# Fitting an antibody to a SWIM-type domain

The surface this antibody covers is a row of beta strands, the turns between them and parts of two helices. It belongs to a SWIM-type domain-containing protein from Eubacteriales, and it mixes charged, polar and hydrophobic side chains. Nothing here is measured: every structure and every effect on binding is a model's prediction.

Target sequence: MLRKLLGKVEAGRFGRALAGLQAGWQWEVRHRVFVARGVELRGKVKYSSKVYSVSISPKGASCSCDDFINRGVLCMHIAFVAMAELSHEAAERSAHRQVQEVRAGQ

Starting antibody Fv: VH: EVKLEESGGGLVQPGGSMKLSCVASRFKLENIWVNWVRQSPEKGLEWVAQIDSEFNDYATHYAESVKGRFTISRDDSKSSVYLQMNNLRAEDTGIYYCTGGNFINWGQGTLVTVSA VL: DIVMTQAAPSVPVTPGESVSISCRSSKSLLYNNRKKYLYWFLQRPGQSPQLLIYRDDTRLSGVPDRFSGSGSGTAFTLRISRVEAEDVGVYYCMQELEDSLTFGAGTKLELK

A model of the two together, with the target as the first chain:
Amino acid sequence: MLRKLLGKVEAGRFGRALAGLQAGWQWEVRHRVFVARGVELRGKVKYSSKVYSVSISPKGASCSCDDFINRGVLCMHIAFVAMAELSHEAAERSAHRQVQEVRAGQ
Amino acid sequence: EVKLEESGGGLVQPGGSMKLSCVASRFKLENIWVNWVRQSPEKGLEWVAQIDSEFNDYATHYAESVKGRFTISRDDSKSSVYLQMNNLRAEDTGIYYCTGGNFINWGQGTLVTVSA
Amino acid sequence: DIVMTQAAPSVPVTPGESVSISCRSSKSLLYNNRKKYLYWFLQRPGQSPQLLIYRDDTRLSGVPDRFSGSGSGTAFTLRISRVEAEDVGVYYCMQELEDSLTFGAGTKLELK
């Protein structure tokens, strides 16, 4: 779901989202529930005293920013959330593997 | 320019059929779920139907009052959503809006009158 | 279906005053003890509904900060401070907890 969503993001918006990830924009998760076809996400993106509400789910995506409101596109905030969530998933998989290696009689 | 525009409303007799269209301009529908909401003096705002994006295989949901009579569909290549209404009743009379995203964008509405 | 109740059909107000509009749900709208599923709309005369408060407590871009949402569980309030003439219209609450969405009957804000 999230990788497919990122593949649909326009290159300029993708680049700005990546820059936001590197600049340490805050993704404040208010809701994360795994479902049959992906994940339901809601929360806030915060940077430079700006706050945007972002939702991503199998139903679709939305943001409270002008880019989404006026164009219906996958804005840089939606793309940033997808990137942040994929990074979070990768970190959790690495931590889980390390626990399993310890338990296997290391 | 209008971002969402409904059309296809008009006068119809009870038991008749009508198809509404909602066309987006300068706004991409393909990433969002879309709803039809109707408005009447008797019931105010009433949700009618929803269609999800391709991410959820265009899954549909209906208000109990319209199940079996109404069918929502979409064509993302035409930036359009449709509402096929069959076996119309007087209580289906109202202004029909399409609304996209998390109810952020609304059309101007199209009037459906079901009267003998 | 979840029934949404707006007990006051209308509320008169003098410009510059603050008002509150109430909404109650027949079922808790909390998900995992977090309020997430209530929306507030304004419909001005002759216009389509306009979203004011988007899930949780987020104002949509362009909505003045004198509008705020609060409440939890089954009781919710839209507060409008320093009411202006452009705020006249009908205010609706809506729930999105289940796949069957429902609106309140509306509360008309009228200038005195």
């Amino acid at each position: 779901m999230l990788r497919k969503l990122l593949g649909k993001v326009e290159a300029g918006r993708f680049g700005r989202a990546l820059a936001g990830l590197q600049a340490g924009w805050q993704w404040e998760v208010r809701h994360r529930v795994f479902v049959a076809r992906g994940v339901e996400l809601r929360g806030k993106v915060k940077y430079s005293s700006k706050v945007y509400s972002v939702s991503i789910s199998p139903k679709g995506a939305s943001c409270s920013c002008d880019d989404f409101i006026n164009r219906g596109v996958l804005c840089m905030h939606i793309a940033f959330v997808a990137m942040a969530e994929l990074s979070h998933e990768a970190a959790e998989r690495s931590a889980h593997r390390q626990v399993q290696e310890v338990r296997a009689g290391q | 320019e209008v971002k969402l525009e409904e059309s296809g409303g008009g006068l119809v007799q009870p038991g008749g059929s009508m198809k509404l269209s909602c066309v987006a301009s300068r706004f991409k529908l393909e990433n969002i779920w879309v709803n039809w909401v109707r408005q009447s003096p008797e019931k105010g705002l009433e949700w009618v139907a929803q269609i999800d994006s391709e991410f959820n295989d265009y899954a549909t949901h209906y208000a109990e009052s319209v199940k079996g009579r109404f069918t929502i569909s979409r064509d993302d290549s035409k930036s359009s959503v449709y509402l096929q209404m069959n076996n119309l009743r007087a209580e289906d009379t109202g202004i029909y809006y399409c609304t996209g995203g998390n109810f952020i964008n609304w059309g101007q509405g199209t009037l459906v009158t079901v009267s003998a | 279906d979840i029934v949404m109740t707006q007990a006051a059909p209308s509320v008169p107000v003098t410009p510059g005053e603050s008002v509150s509009i109430s909404c109650r749900s027949s079922k808790s709208l909390l998900y995992n003890n977090r309020k997430k599923y209530l929306y507030w709309f304004l419909q001005r005369p002759g216009q389509s509904p306009q979203l004011l408060i988007y899930r949780d407590d987020t104002r949509l871009s362009g909505v003045p900060d004198r509008f705020s949402g609060s409440g939890s569980g089954t009781a919710f309030t839209l507060r409008i401070s320093r009411v202006e003439a452009e705020d006249v219209g009908v205010y609706y609450c809506m729930q999105e907890l289940e796949d069957s969405l429902t609106f309140g009957a509306g509360t008309k804000l009228e200038l005195k």

Binder residues are marked HC (heavy chain) or LC (light chain), and unmarked residues belong to the target. Numbering is sequential along each chain and follows no antibody scheme.

## Design 1

HC Asn31 to Arg changes a residue that touches Leu74 and shares a backbone hydrogen bond with Ala61. With it come LC Tyr54 to Gly, LC Leu60 to Phe and LC Ser61 to Asn, at positions contacting Ser53, Ile69 and Asp66, respectively. The set seems to diminish predicted affinity, so the starting design stays. The model finds no reliable placement, leaving the cause open.

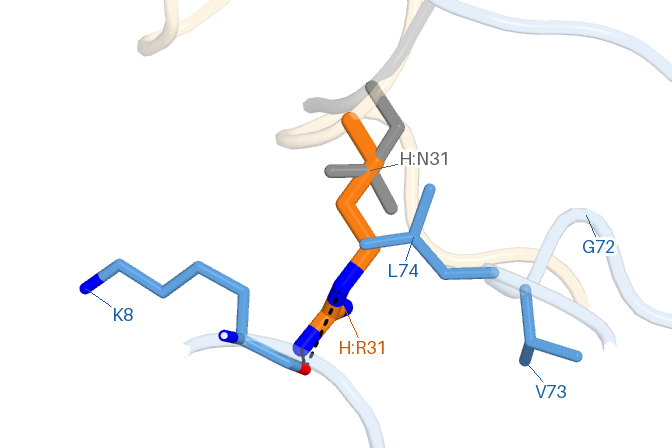
HC Asn31 to Arg near Lys8 and Leu74, with the old side chain gray, the new one orange and target residues blue. These views use one predicted model apiece and draw its polar contacts as dashes; the discussion ignores those that don't recur across predictions.

## Design 2

HC Phe55 to Met replaces a ring lying against Lys4, Lys8 and Pro58, and HC Ile104 to His alters a contact with Phe68 and Ile69. LC Arg34 to Gly and LC Arg55 to Leu remove arginines beside Arg30 and Arg42. Together they likely make a looser binder in the model and are dropped. The pose is too uncertain to blame any one edit.

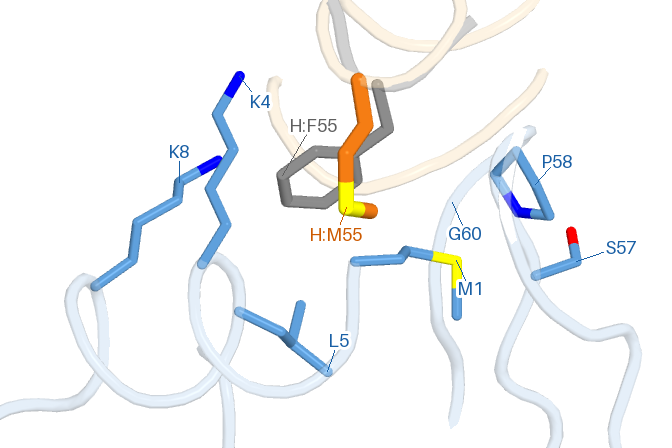
HC Phe55 to Met near Lys4, Lys8 and Pro58.

## Design 3

HC Phe55 to Trp enlarges the same ring beside Lys4, Lys8 and Pro58. With it in place, the binder is predicted to outperform the starting design, and the edit is kept. Tryptophan retains Pro58 and trades the lysines for Leu5, Gly60, Ala61 and Leu74. Its broad double ring probably covers this nonpolar patch more completely.

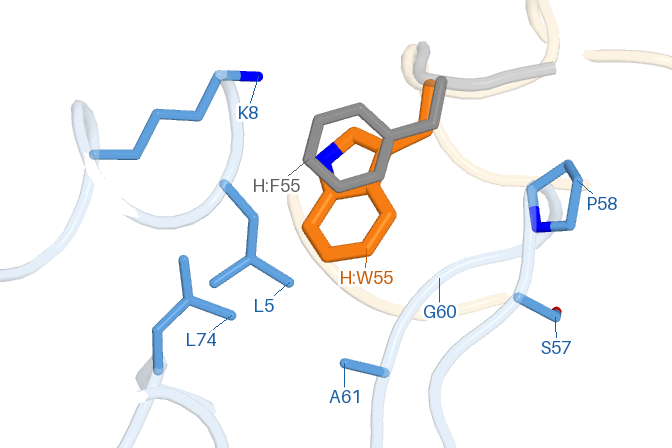
HC Phe55 to Trp near Leu5, Gly60, Ala61 and Leu74.

## Design 4

HC Asp52 to Glu lengthens a side chain resting against Lys59. This seems to hurt predicted binding badly, and aspartate stays. No dependable pose emerges, but since the charge is unchanged, the extra carbon may simply not fit.

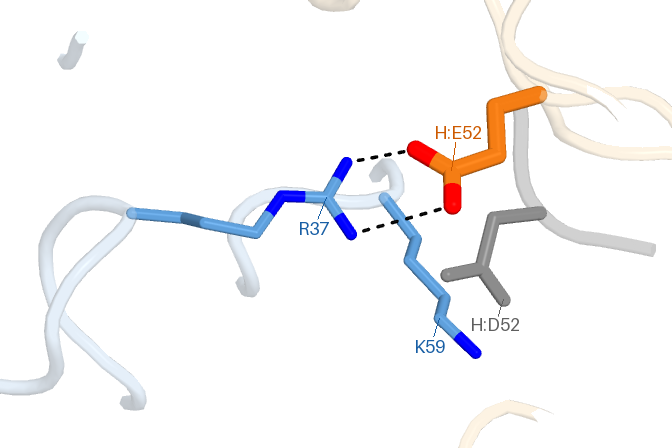
HC Asp52 to Glu near Arg37 and Lys59.

## Design 5

HC Lys28 to Ser shortens a residue whose backbone bonds to that of Arg71, while LC Tyr31 to Thr changes one currently without a steady contact. Carrying both, the binder is predicted to bind better than the best design so far, and they stay. The backbone bond survives, LC Thr31 finds no partner and HC Phe27 loses touch with Ile69. These contacts do not explain the gain.

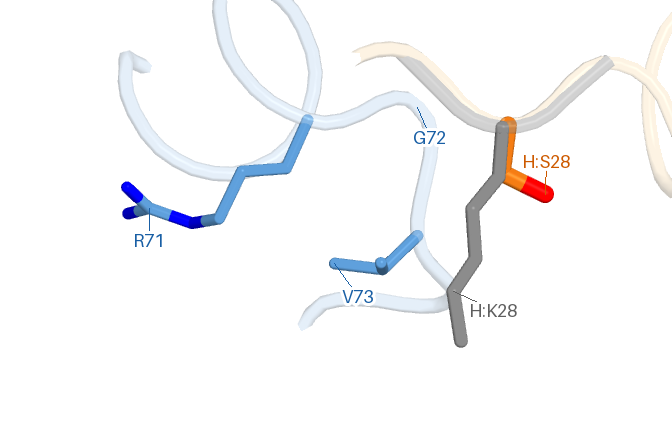
HC Lys28 to Ser near Arg71, Gly72 and Val73.

## Design 6

HC Phe27 to Glu puts an acid where a ring lies along Asn70, Arg71 and Gly72. It seems to diminish predicted affinity sharply and is discarded. The model cannot place this variant with confidence. Plausibly, a charged group that prefers water cannot replace a flat ring against the target's backbone.

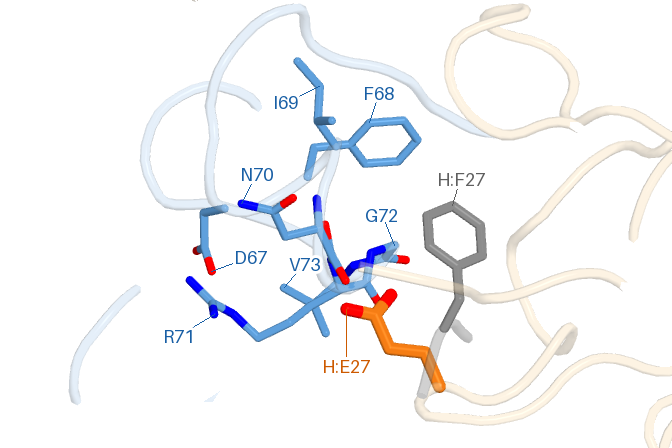
HC Phe27 to Glu, laid onto the earlier design's pose, near Asn70, Arg71 and Gly72.

## Design 7

HC Gly101 to Pro changes a residue grazing Ser62 and Phe68, LC Tyr37 to Gln one grazing Arg42, and LC Glu98 to Gln one without a regular partner. The trio likely makes a tighter binder in the model and is carried forward.

Proline settles against Ser62 and Phe68, while HC Ile104 loses Phe68. HC Asn102 takes over from LC Tyr54 in hydrogen bonding to Ser62, and neither glutamine adds a contact. Proline may fill space and stiffen its loop, though its share of the gain is not isolated.

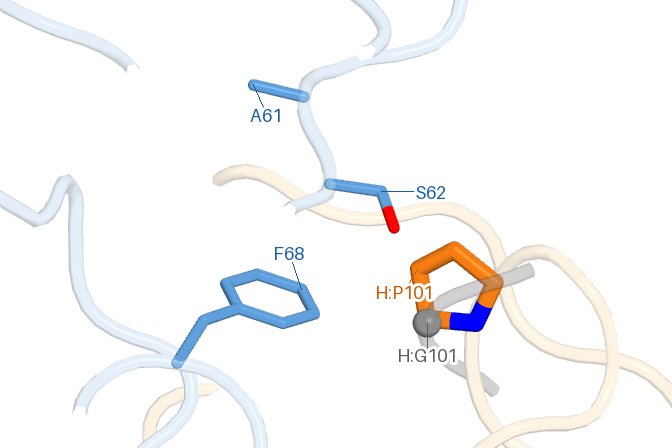
HC Gly101 to Pro near Ser62 and Phe68.

## Design 8

LC Lys36 to Thr and LC Leu97 to Tyr change residues with no lasting target contact. With them in place, the binder is predicted to outperform the best design so far, and both are kept. Neither new residue engages the target, but LC Gln37 now rests against Arg42. The effect may be indirect, through loop shape or charge.

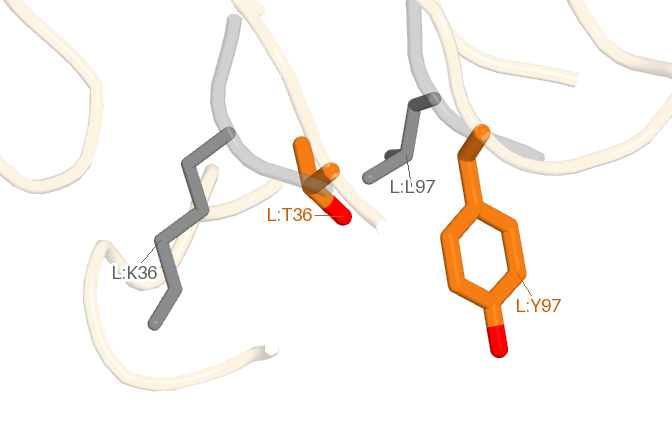
LC Lys36 to Thr and LC Leu97 to Tyr, with no target residue close enough to draw.

## Design 9

HC Trp55 to Phe restores the original residue where tryptophan covers Leu5, Gly60, Ala61 and Leu74. This seems to hurt predicted binding greatly, so tryptophan stays. Phenylalanine keeps only Leu5 from that patch and returns to Lys4, Lys8 and Pro58. Its new backbone hydrogen bond to Arg37 and a salt bridge from HC Glu54 to Lys8 apparently cannot repay the lost packing.

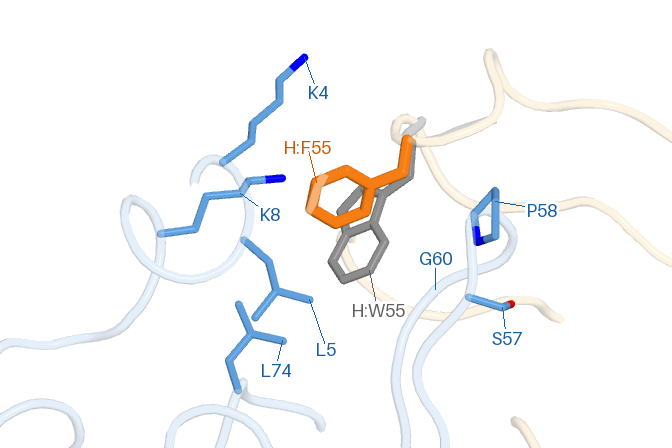
HC Trp55 to Phe near Leu5, Lys8, Pro58 and Leu74.

## Design 10

HC Asp57 to Glu lengthens the salt-bridge partner of Arg37, and HC Asn102 to Asp charges the hydrogen-bond partner of Ser62. LC Lys35 to Ala trims a residue brushing His31 and Arg42, and LC Leu60 to Ala one lying on Ser64 and Ile69. Carrying all four, the binder is expected to bind better and becomes the best design so far.

Both HC positions keep their bonds. LC Ala35 packs against His31 and makes a backbone hydrogen bond to it, LC Arg34 pairs with Glu40, and LC Arg55 engages Ser53 while escaping the like charge of Arg42. In exchange, LC Ala60 leaves the interface, LC Tyr54 loses Ser53 and HC Asn105 loses its bond to Ile69. Less positive charge near a basic surface may help, but no single edit can be credited.

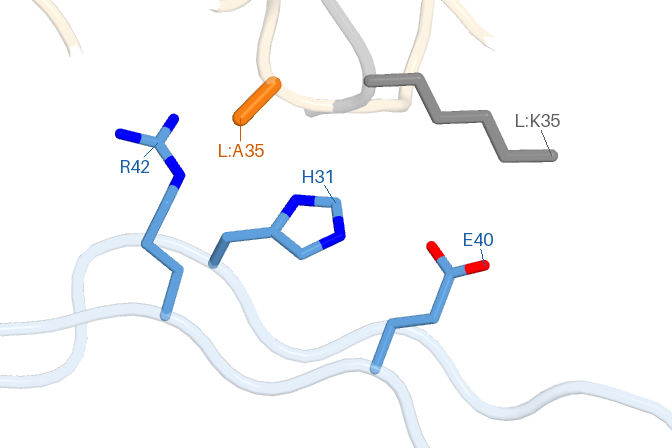
LC Lys35 to Ala near His31, Glu40 and Arg42.

## Design 11

HC Ile32 to Val shortens a contact with Phe68. HC Trp33 to Tyr shrinks a ring spanning Lys59 through Ser62, and HC Ser53 to Leu replaces a residue hydrogen bonded to the Lys59 backbone. The combination seems to diminish predicted affinity severely and is dropped.

Valine keeps Phe68, but tyrosine reaches only Lys59, and leucine touches Lys59 and Gly60 without serine's bonds. HC Asn31 loses its Ala61 bond, and HC Trp55 gives up Ala61 and Leu74 while gaining a bond to Pro58. The close fit around this turn appears to unravel.

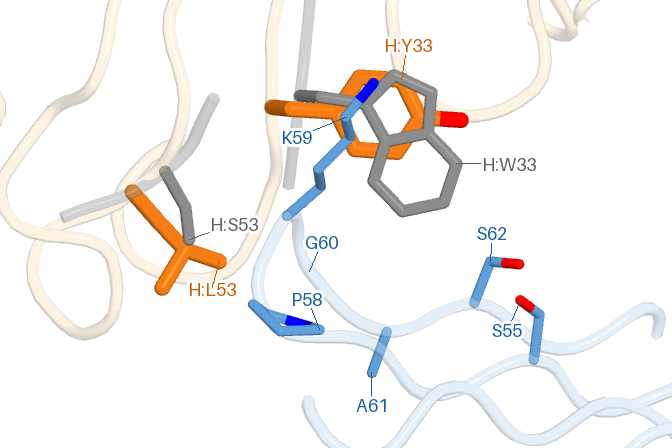
HC Trp33 to Tyr and HC Ser53 to Leu near Lys59, Gly60 and Ala61.

## Design 12

HC Trp55 to Leu offers a branched side chain to Leu5, Gly60, Ala61 and Leu74. It likely makes a looser binder in the model and is not kept. Leucine touches only Lys4 and Pro58. HC Asn31 gains a bond to Lys8, while LC contacts with His31 and Glu40 disappear. Being hydrophobic seems insufficient without the reach to cover the patch.

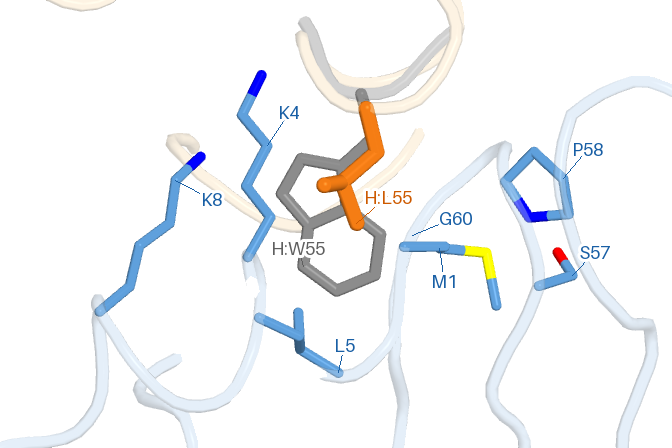
HC Trp55 to Leu near Lys4, Leu5 and Pro58.

## Design 13

HC Asn105 to Lys changes a residue that now only skims Ile69. With it in place, the binder is predicted to roughly match the best design so far, and asparagine stays. Lysine leans on Ile69, but HC Ile104 loses that contact and LC Arg34 loses His31 and Glu40. Gains and losses may cancel.

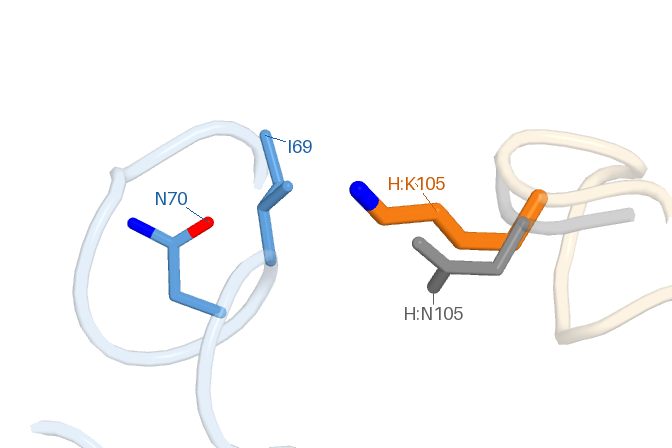
HC Asn105 to Lys near Ile69 and Asn70.

## Design 14

HC Phe27 to Lys puts a positive charge where the ring runs from Ile69 through Gly72. This seems to hurt predicted binding, and phenylalanine stays. Lysine retains only Gly72, the HC Ser28 backbone bond to Arg71 goes, and LC Arg34 again loses its partners. With both charges disfavored here, the ring's packing probably matters.

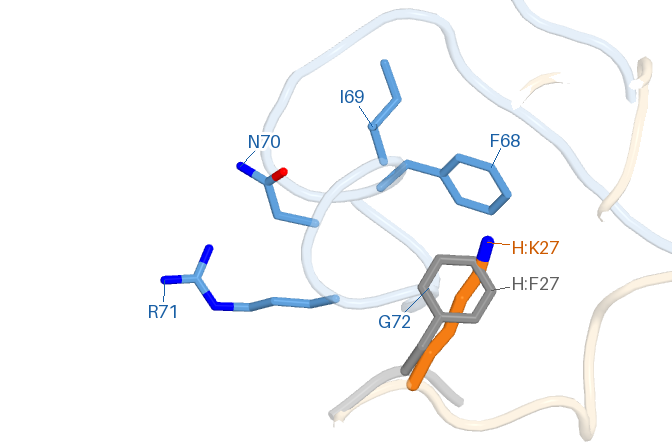
HC Phe27 to Lys near Ile69, Arg71 and Gly72.

## Design 15

HC Ile32 to Val, now alone, removes one carbon beside Phe68. Carrying it, the binder is predicted to bind better than the best design so far, and it is kept. Valine still touches Phe68, and HC Phe27 and HC Ile104 now join it, although LC contacts with His31 and Asp66 lapse. The smaller residue may let its neighbors close in. This also suggests that the loss in design 11 involves its other edits.

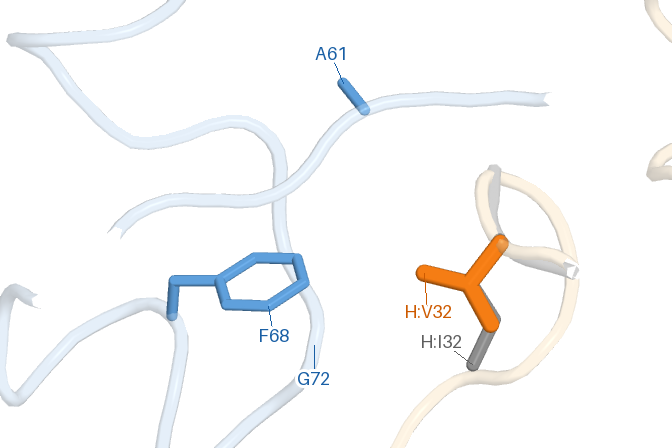
HC Ile32 to Val near Ala61, Phe68 and Gly72.

## Design 16

HC Trp33 to Phe reduces the ring over Lys59, Gly60 and Ala61, while HC Pro101 to Gly removes a side chain touching Phe68. The pair likely makes a far looser binder in the model and is dropped. Phenylalanine reaches only Lys59, glycine hardly meets Phe68, and HC Phe27 and HC Ile104 lose Phe68 too. New polar links from HC Gln50 and LC Asp99 to Lys59 apparently cannot offset thinner packing and the return of LC Arg55 toward Arg42's charge.

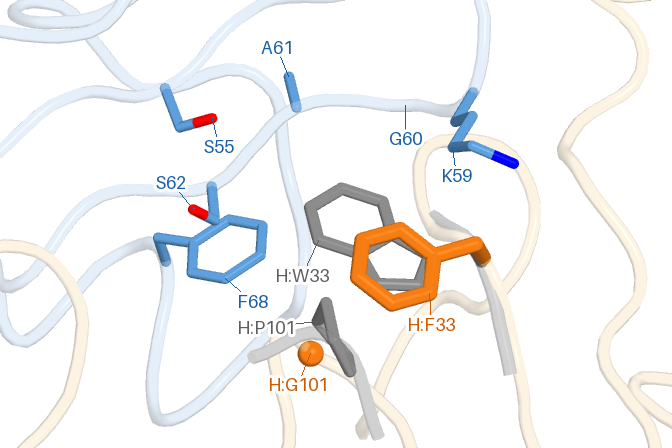
HC Trp33 to Phe and HC Pro101 to Gly near Lys59, Ala61 and Phe68.

## Design 17

HC Trp55 to Phe revisits the patch around Leu5 and Leu74, alongside HC Asp102 to Asn at the hydrogen bond to Ser62. With both in place, the binder is predicted to fall far short of the best design so far, and neither is kept. The Ser62 bond persists, but phenylalanine again misses Gly60, Ala61 and Leu74. LC Arg55 also loses a bond to Ser53 and nears Arg42's charge. Design 9 suggests that the smaller ring could account for much of the loss.

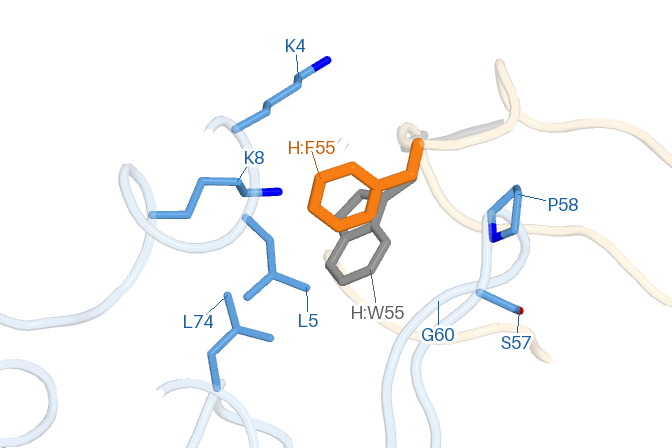
HC Trp55 to Phe near Lys4, Leu5, Pro58 and Leu74.

## Design 18

HC Ser28 to Glu changes the backbone partner of Arg71, and HC Trp55 to Ile replaces the ring over Leu5, Gly60, Ala61 and Leu74. Together they seem to hurt predicted binding and are set aside. Glutamate keeps the backbone bond and adds Val73, but isoleucine reaches only Leu5 and Pro58. Uncovering the patch is the likeliest cause, despite new polar contacts with Lys8.

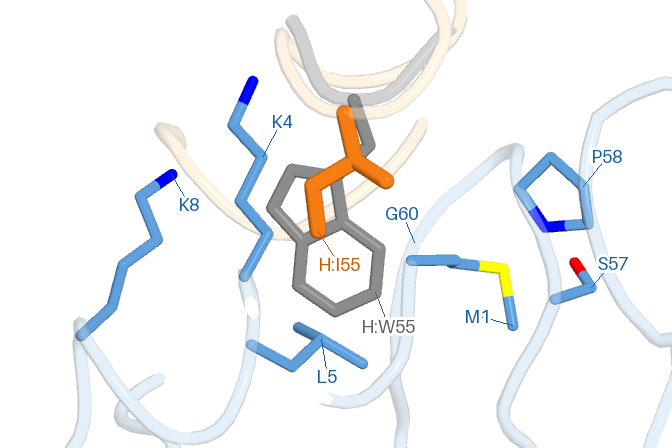
HC Trp55 to Ile near Leu5, Lys8 and Pro58.

## What this target wants

Design 15 is the overall best, with a confidently modelled interface and predicted binding far better than at the start. It combines the edits from designs 3, 5, 7, 8, 10 and 15.

Final sequence: VH: EVKLEESGGGLVQPGGSMKLSCVASRFSLENVWVNWVRQSPEKGLEWVAQIDSEWNEYATHYAESVKGRFTISRDDSKSSVYLQMNNLRAEDTGIYYCTGPDFINWGQGTLVTVSA VL: DIVMTQAAPSVPVTPGESVSISCRSSKSLLTNNRATQLYWFLQRPGQSPQLLIYRDDTRASGVPDRFSGSGSGTAFTLRISRVEAEDVGVYYCMQEYQDSLTFGAGTKLELK

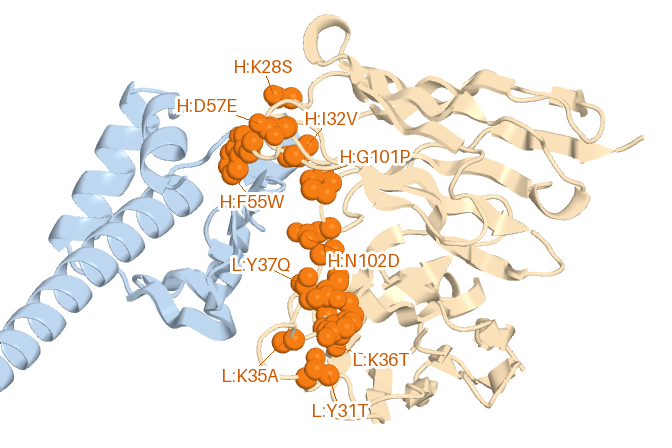
The final complex, with the target pale blue, the binder pale orange and side chains that differ from the start as orange spheres.

The predictions favor broad rings on the target's nonpolar patches and exposed backbone. The clearest cases are tryptophan at HC 55, covering Leu5, Gly60, Ala61 and Leu74, and phenylalanine at HC 27, along Phe68, Ile69, Arg71 and Gly72. Tryptophan also looks preferable at HC 33, though it is only replaced alongside other edits. Around Phe68, the favored arrangement is a compact hydrophobic cluster of HC Val32, HC Pro101 and HC Ile104.

Short polar residues, HC Asp52 and HC Ser53, appear to suit the turn at Lys59, with backbone bonds from HC 28, HC 31, HC 53 and HC 56 aligning the loops. The best model also pairs HC Glu57 with Arg37, HC Asp102 with Ser62 and LC Arg55 with Ser53.

The predictions argue against smaller side chains at HC 55, charge at HC 27, extra length at HC 52 and, more tentatively, positive charge crowded against Arg42. Where tryptophan's packing is lost, extra hydrogen bonds and salt bridges do not make up the predicted difference.